Biochemist: Which surface of the target does this binder cover?

Structural biologist: A mostly helical face, plus a little neighbouring strand and loop, on a stress-response A/B barrel domain-containing protein from Nautiliaceae. The structures and outcomes here are all predictions, with no measurements behind them.

Biochemist: The binder is a nanobody, and both chains are numbered sequentially, without an antibody scheme.

Target: MIKHVVIFKTQKNAPLNEFKKRIEDLKIYIKEIKSIEVGIDIRFDKNPSDFCVITKVENIKDLEIYATHPKHLEVIEFIKPYIKERCVVDYEK

Starting binder: DVQLVESGGGLVQPGGSLRLSCAASESFLSKDFMAWYRQGPGEQRELVAVIDTRGFTNYADSVKGRFTISRDNAKNMVYLLMSNLRPEDTAVYYCNRVWYTPWGQGTQVTVSS

A model of the two together, with the target as the first chain:
């Protein structure tokens, strides 16, 4: 199993709840997603990010299918005007 | 910053073929997912094809089997080979890095009798 974890900093006007709904709905369209979760920051520590996406897939091939999936890229088009920073880590679980 | 310039569009008959080109000003293409998008009259811009850093490709259902995305990293080029064109393929076609927000001017493809 692979965990794909992405952390985003956004512009202040980003509609984070709308991002959460559209990103989590990707599970409906992309069978390779074992689980997908969006977390919105609640603590506001020193230098916080705004939201994260945690996606679980079977293997590296399925990660590539997810990453290039047309439905996923539609969501990217929606969110990317609001994104200031994007950091990613992929690891085996 | 890197600039991407689309070319190769034109007027073509239904069933015809075109090859679109996307030239980069710097040799960075091997490190980025590259994609072709299109925007038809009165429509939202939609993904057409994507190629990742290892050459894995994916396509919108509407073009699967007819369009082929490819890259030539030595020439800093990304291509879209379009075959069996239909009137509904009429659009401005854009090339971009997946996470990059600025858009080029695009290249017009018109499929008409």
């Amino acid at each position: 199993m692979i965990k794909h974890v992405v952390i985003f900093k956004t512009q202040k006007n980003a509609p984070l709840n709308e991002f959460k709904k559209r990103i989590e709905d990707l599970k409906i369209y992309i069978k390779e997603i074992k689980s997908i979760e969006v977390g919105i920051d609640i603590r506001f520590d020193k230098n916080p990010s705004d939201f994260c996406v945690i996606t679980k897939v079977e293997n590296i091939k399925d990660l590539e299918i997810y990453a290039t999936h047309p439905k996923h890229l539609e969501v990217i088009e929606f969110i990317k005007p609001y994104i200031k920073e994007r950091c990613v880590v992929d690891y085996e679980k | 910053d890197v600039q991407l310039v689309e070319s190769g569009g034109g007027l073509v008959q239904p069933g015809g073929s075109l090859r679109l080109s996307c030239a980069a000003s710097e040799s960075f293409l091997s490190k980025d997912f590259m994609a072709w998008y299109r925007q038809g009259p009165g429509e939202q811009r939609e993904l057409v094809a994507v190629i990742d850093t290892r050459g894995f490709t994916n396509y919108a259902d509407s073009v699967k089997g007819r369009f082929t995305i490819s890259r030539d990293n030595a020439k800093n080029m990304v291509y879209l080979l379009m075959s069996n064109l239909r009137p509904e393929d009429t659009a401005v076609y854009y090339c971009n890095r997946v996470w990059y927000t600025p858009w080029g001017q695009g290249t017009q493809v018109t499929v008409s009798s």

What is the expected outcome of the substitutions D52A and Y100H?

Structural biologist: Probably improved binding, so both are kept. In CDR2, D52 sits near the target's E64, and alanine plausibly relieves that repulsion, although the binder's R54 loses its salt bridge to E64. In CDR3, H100 keeps tyrosine's backbone hydrogen bond to target K80. Neither substitution can claim the credit alone.

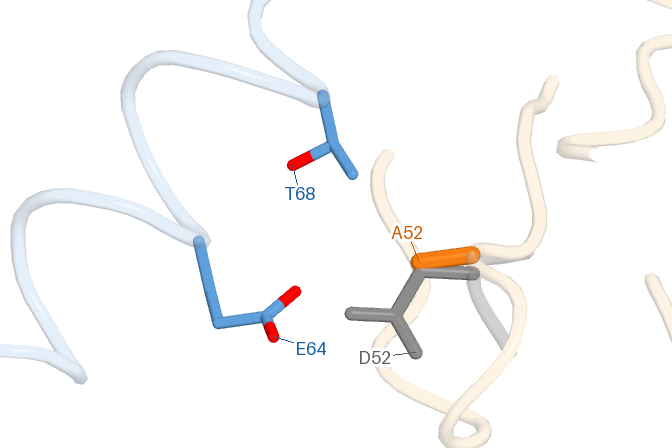
D52A beside target E64 and T68, with the old side chain gray, the new one orange and target residues blue. Here and below, any dashes link polar atoms that lie close in one sampled model; the text counts only contacts that most of the models share.

Biochemist: Would you expect F33V to loosen the hold?

Structural biologist: No, it is predicted to tighten it, and V33 stays. This CDR1 phenylalanine rests against target A67 and T68, while valine only grazes A67. Some contacts elsewhere go, but the binder's A52 and T53 now engage target E64, and its R54 reaches target I60. Perhaps less bulk lets CDR2 settle closer.

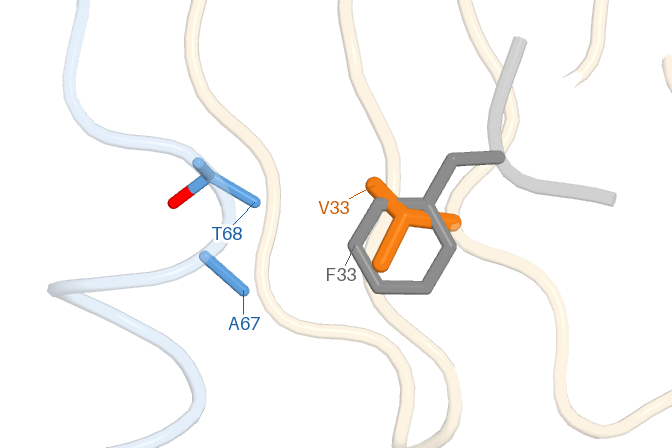
F33V with target A67 and T68.

Biochemist: F56H with N58S: gain, loss, or wash?

Structural biologist: A predicted wash, so neither is kept. In CDR2, H56 still lies against target E64 and I65, and trades packing on T68 for a hydrogen bond. S58 reproduces asparagine's contacts with T68.

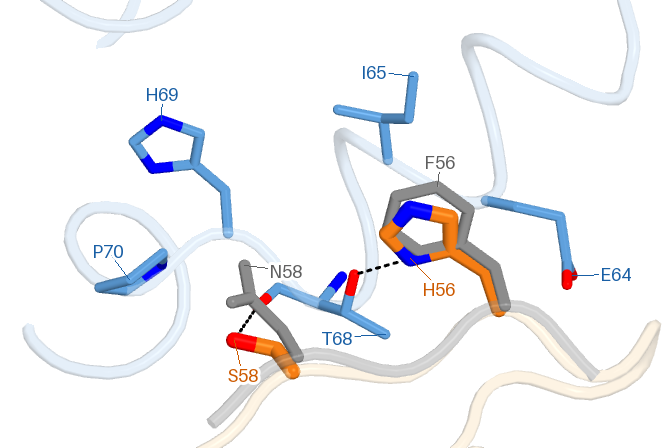
F56H and N58S with target E64, I65, T68, H69 and P70.

Biochemist: How would T53P and R54L change engagement?

Structural biologist: They strengthen it in the prediction, and both carry forward. Proline gives up threonine's hydrogen bonds to target E64, but may stiffen CDR2. Leucine keeps arginine's packing on target I60 and E64 and its backbone bond to E64, so that job apparently needs no charge.

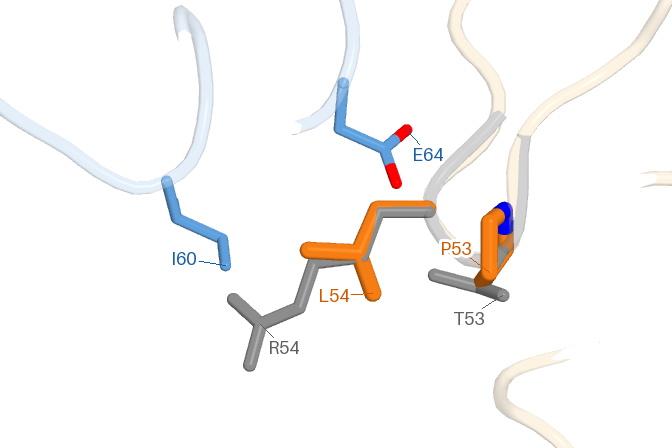
T53P and R54L with target I60 and E64.

Biochemist: Do I51G and V98I make it stick better?

Structural biologist: No, predicted binding is worse, and both are dropped. In CDR3, I98 reaches target I76 as well as L73. Position 51 in CDR2 hardly meets the target, but the binder's G55 and F56 lose backbone bonds to target E64. Glycine may leave that loop poorly supported.

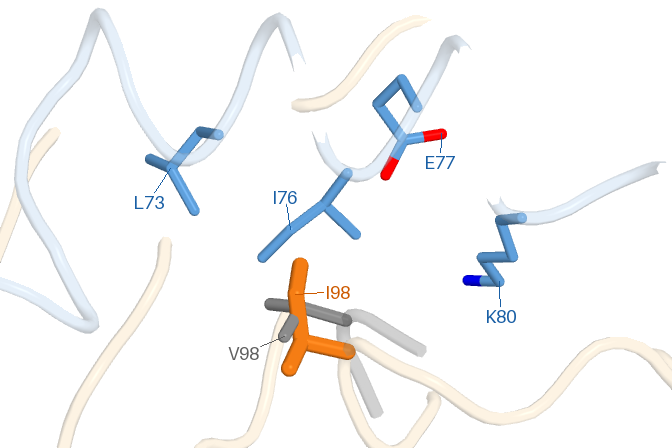
V98I with target L73, I76, E77 and K80.

Biochemist: What should we expect from F28P, T57A and N58R?

Structural biologist: Probably improved binding, and this becomes the best design so far. Positions 28 and 57 have no stable target contact before or after. N58 only skims target T68 and P70, whereas arginine lies along T68, H69 and P70 and hydrogen-bonds to T68 and the backbones of I65 and T68. Its reach and hydrogen-bond donors make it the likeliest contributor, though it isn't tested alone.

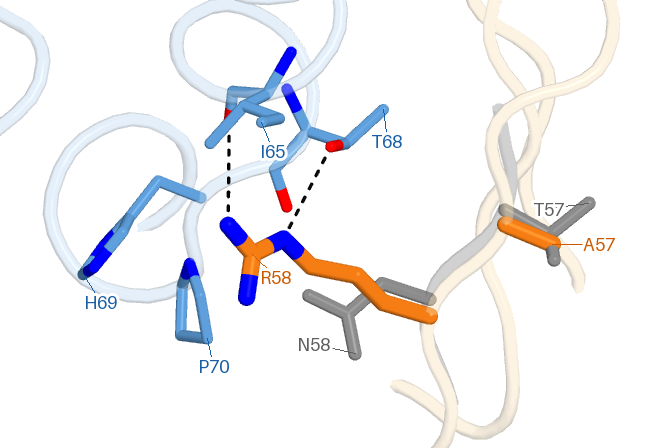
N58R and T57A with target I65, T68, H69 and P70.

Biochemist: Would G55T, R58L and T101Y loosen the hold?

Structural biologist: Yes, the modelled hold loosens, so none stays. Leucine still touches target T68 and P70 but cannot make arginine's hydrogen bonds. T55, like glycine, just brushes target E64. Y101 in CDR3 gains packing on target K80 and P81, apparently without compensating.

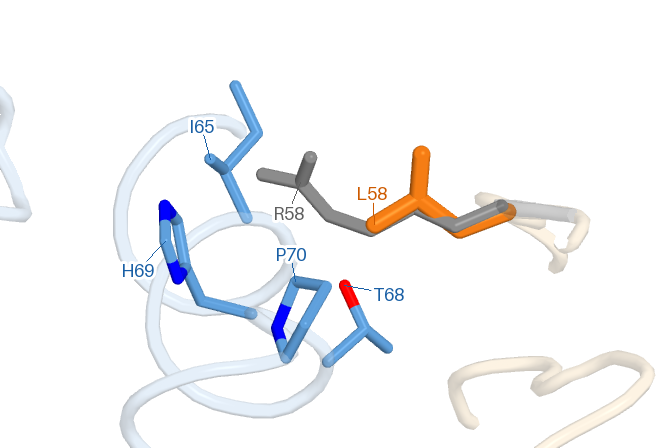
R58L with target I65, T68, H69 and P70.

Biochemist: Quick check on L29I: gain, loss, or wash?

Structural biologist: A computed wash, and L29 remains. Neither side chain at this CDR1 position makes lasting contact with the target.

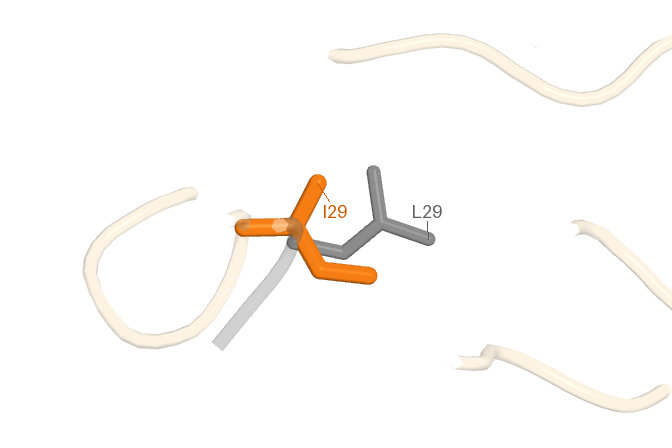
L29I, with no target residue close enough to draw.

Biochemist: What do A52S and F56I do to engagement?

Structural biologist: They are predicted to weaken it sharply, and both are discarded. Serine adds a hydrogen bond to target E64. Isoleucine, however, loses phenylalanine's packing on target I65 and T68 and its backbone bond to E64, and the binder's R58 lets go of I65. Either substitution could be unsettling CDR2.

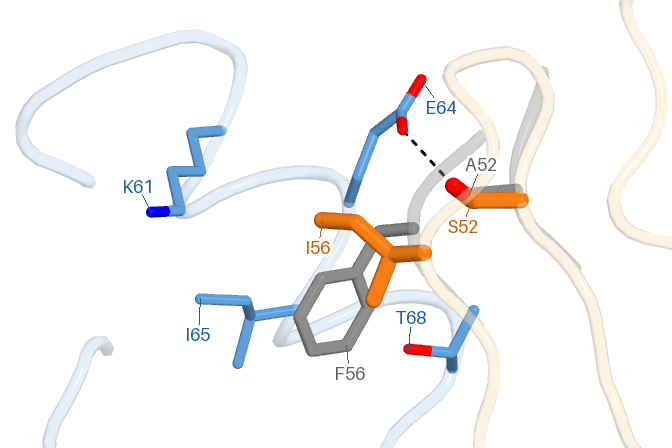
A52S and F56I with target K61, E64, I65 and T68.

Biochemist: Does it stick better with I51V, P53M and T101D?

Structural biologist: No, modelled binding gets worse, so we leave them. V51 remains marginal to the interface, and M53 gains a backbone bond to target E64. D101, like threonine, scarcely reaches target K80, while the binder's W99 and H100 lose their contacts with that lysine, which may be the cost.

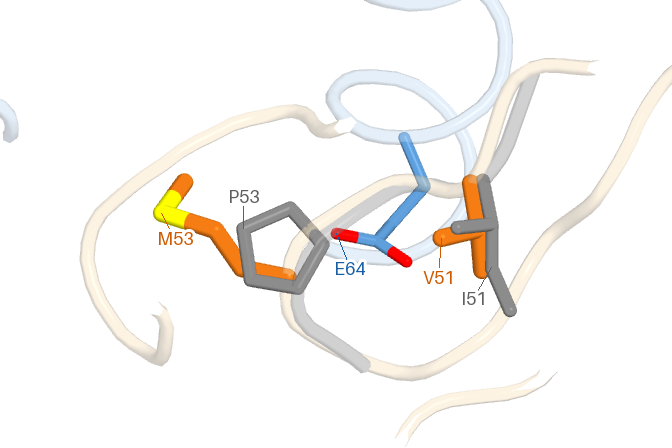
P53M and I51V with target E64.

Biochemist: What is the likely outcome of P53S and R58L?

Structural biologist: Probably greatly diminished binding, and neither is kept. Serine adds hydrogen bonds to target E64, but leucine reduces arginine's network to packing on target T68. Losing proline's rigidity might compound that.

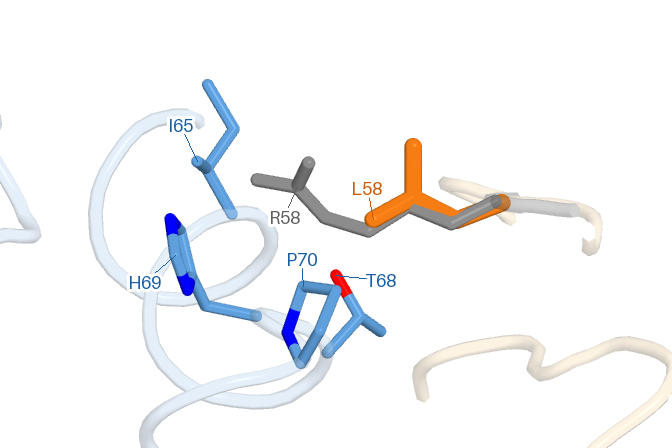
R58L with target I65, T68, H69 and P70.

Biochemist: Would you expect A52S, L54R and F56I to loosen the hold?

Structural biologist: Yes, by a lot in the prediction, so all are dropped. R54 keeps leucine's contacts with target E64, and S52 hydrogen-bonds to that glutamate. Again I56 loses target I65 and T68, and the binder's R58 loses its bond to I65.

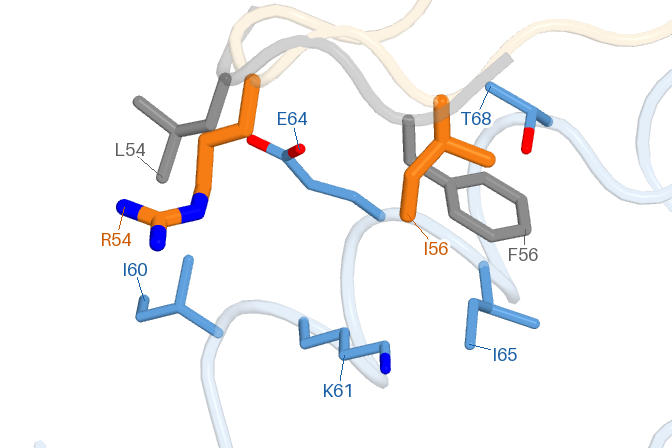
F56I and L54R with target I60, K61, E64, I65 and T68.

Biochemist: F56V plus H100D: gain, loss, or wash?

Structural biologist: A predicted wash, so the best design so far stands. Valine loses target T68 but keeps I65 and the backbone bond to E64. D100 preserves the backbone bond to target K80. So an aromatic ring at 56 seems dispensable, which casts some suspicion on A52S in the F56I candidates.

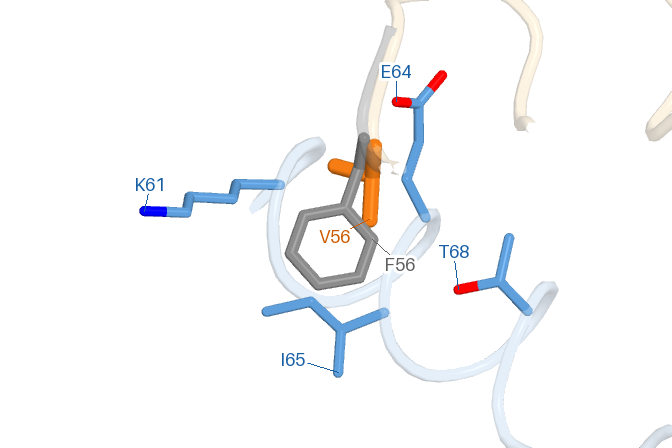
F56V with target K61, E64, I65 and T68.

Biochemist: How would V98T and T101A affect engagement?

Structural biologist: They weaken the computed engagement and are set aside. Threonine keeps valine's contacts with target L73 and K80, and A101 loses only a glancing touch on K80. The contacts explain little, though a hydroxyl may be unwelcome beside L73.

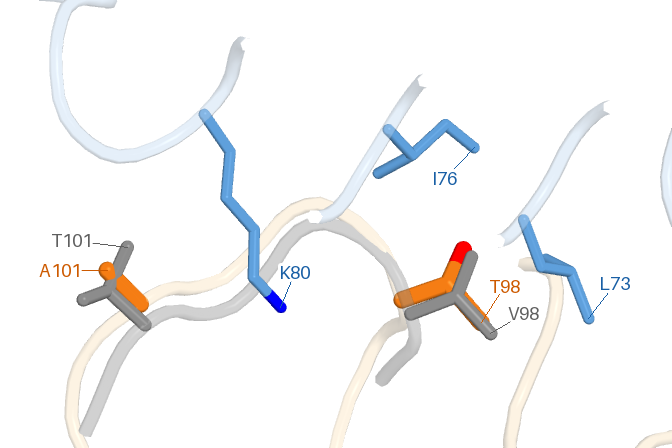
V98T and T101A with target L73, I76 and K80.

Biochemist: Does L54R alone make it stick better?

Structural biologist: No, predicted binding is worse, so leucine stays. Arginine retains the contacts with target E64 and also touches I60, yet forms no salt bridge. I infer that a nonpolar side chain suits this spot better than an unpaired charge.

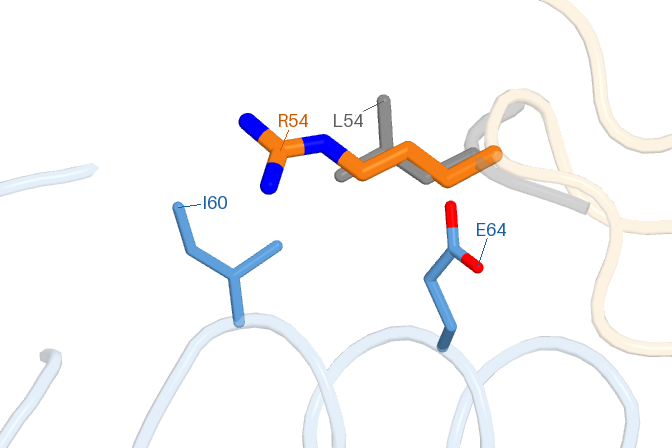
L54R with target I60 and E64.

Biochemist: What would you expect from L54I and R58K?

Structural biologist: Probably much weaker binding, and neither carries forward. Isoleucine keeps leucine's contacts and adds target I60. Lysine rests on target T68 and P70 but makes none of arginine's hydrogen bonds, suggesting that positive charge alone isn't enough.

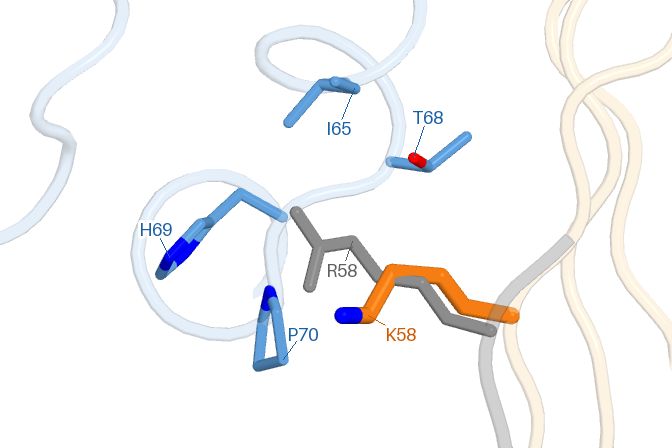
R58K with target I65, T68, H69 and P70.

Biochemist: Would V33M and R58E loosen the hold?

Structural biologist: Yes, the predicted hold is far looser, and both are dropped. Methionine packs against target A67 and T68, as phenylalanine does in the starting binder. Glutamate touches only target P70 and cannot donate hydrogen bonds to backbone carbonyls. Both could contribute.

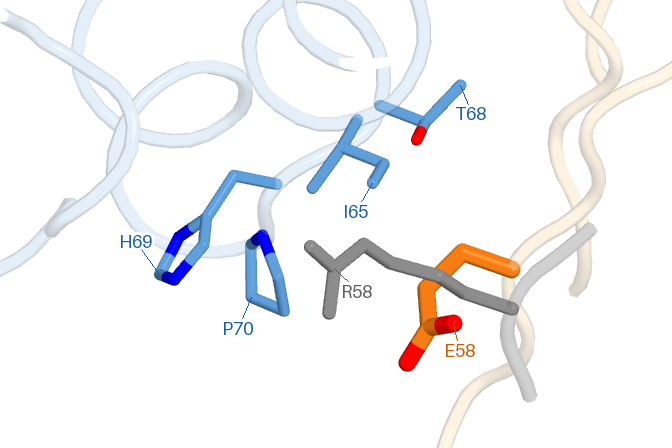
R58E with target I65, T68, H69 and P70.

Biochemist: And G55T with R58G: gain, loss, or wash?

Structural biologist: A predicted loss, so neither stays. T55 gains a backbone bond to target E64, but glycine at 58 gives up all of arginine's contacts, the likelier cause.

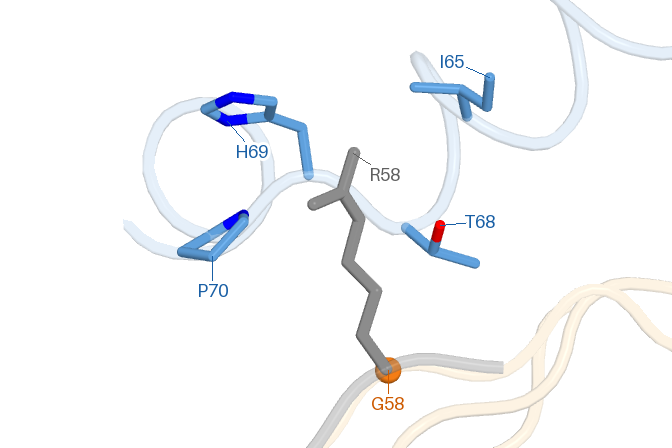
R58G with target I65, T68, H69 and P70.

Biochemist: Which design comes out best overall?

Structural biologist: The one carrying F28P, F33V, D52A, T53P, R54L, T57A, N58R and Y100H. It is predicted to bind far better than the start, with a confidently modelled interface.

Final binder: DVQLVESGGGLVQPGGSLRLSCAASESPLSKDVMAWYRQGPGEQRELVAVIAPLGFARYADSVKGRFTISRDNAKNMVYLLMSNLRPEDTAVYYCNRVWHTPWGQGTQVTVSS

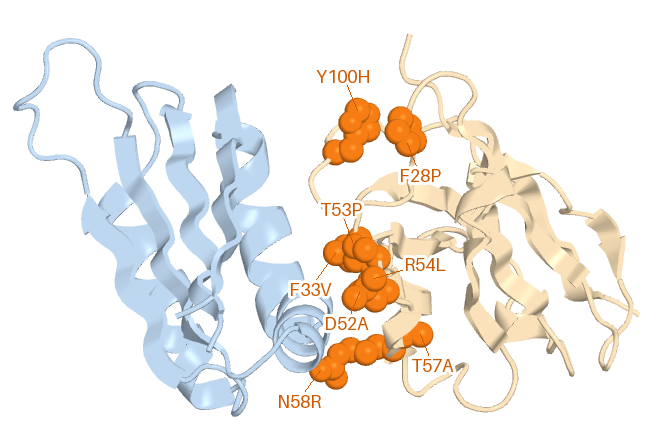
The final complex, with the target pale blue, the binder pale orange and side chains that differ from the start as orange spheres.

Biochemist: So what does this target want from a binder?

Structural biologist: The predictions favor arginine at binder position 58, hydrogen-bonding to target I65 and T68. Every candidate replacing it fares worse, though always alongside other substitutions. Around target E64, they favor alanine at 52, proline at 53 and leucine at 54, with backbone bonds from 54 and 56. Phenylalanine at 56 covers target I65 and T68, but histidine and valine appear tolerable. At 33, small valine beats phenylalanine.

The remaining interface is largely hydrophobic. The binder's L47, V50 and V98 cover target L73, and its W99, never varied, lies against target F8, I76, I79, K80 and R86. Binder positions 98 and 100 hold K80 through backbone bonds, and 100 accepts quite different side chains.

The predictions argue against arginine at 54 and the pairing of A52S with F56I, and more tentatively against an acid at 52, glycine at 51 or a polar residue at 98. Extra hydrogen bonds to target E64 are no guarantee of better predicted binding.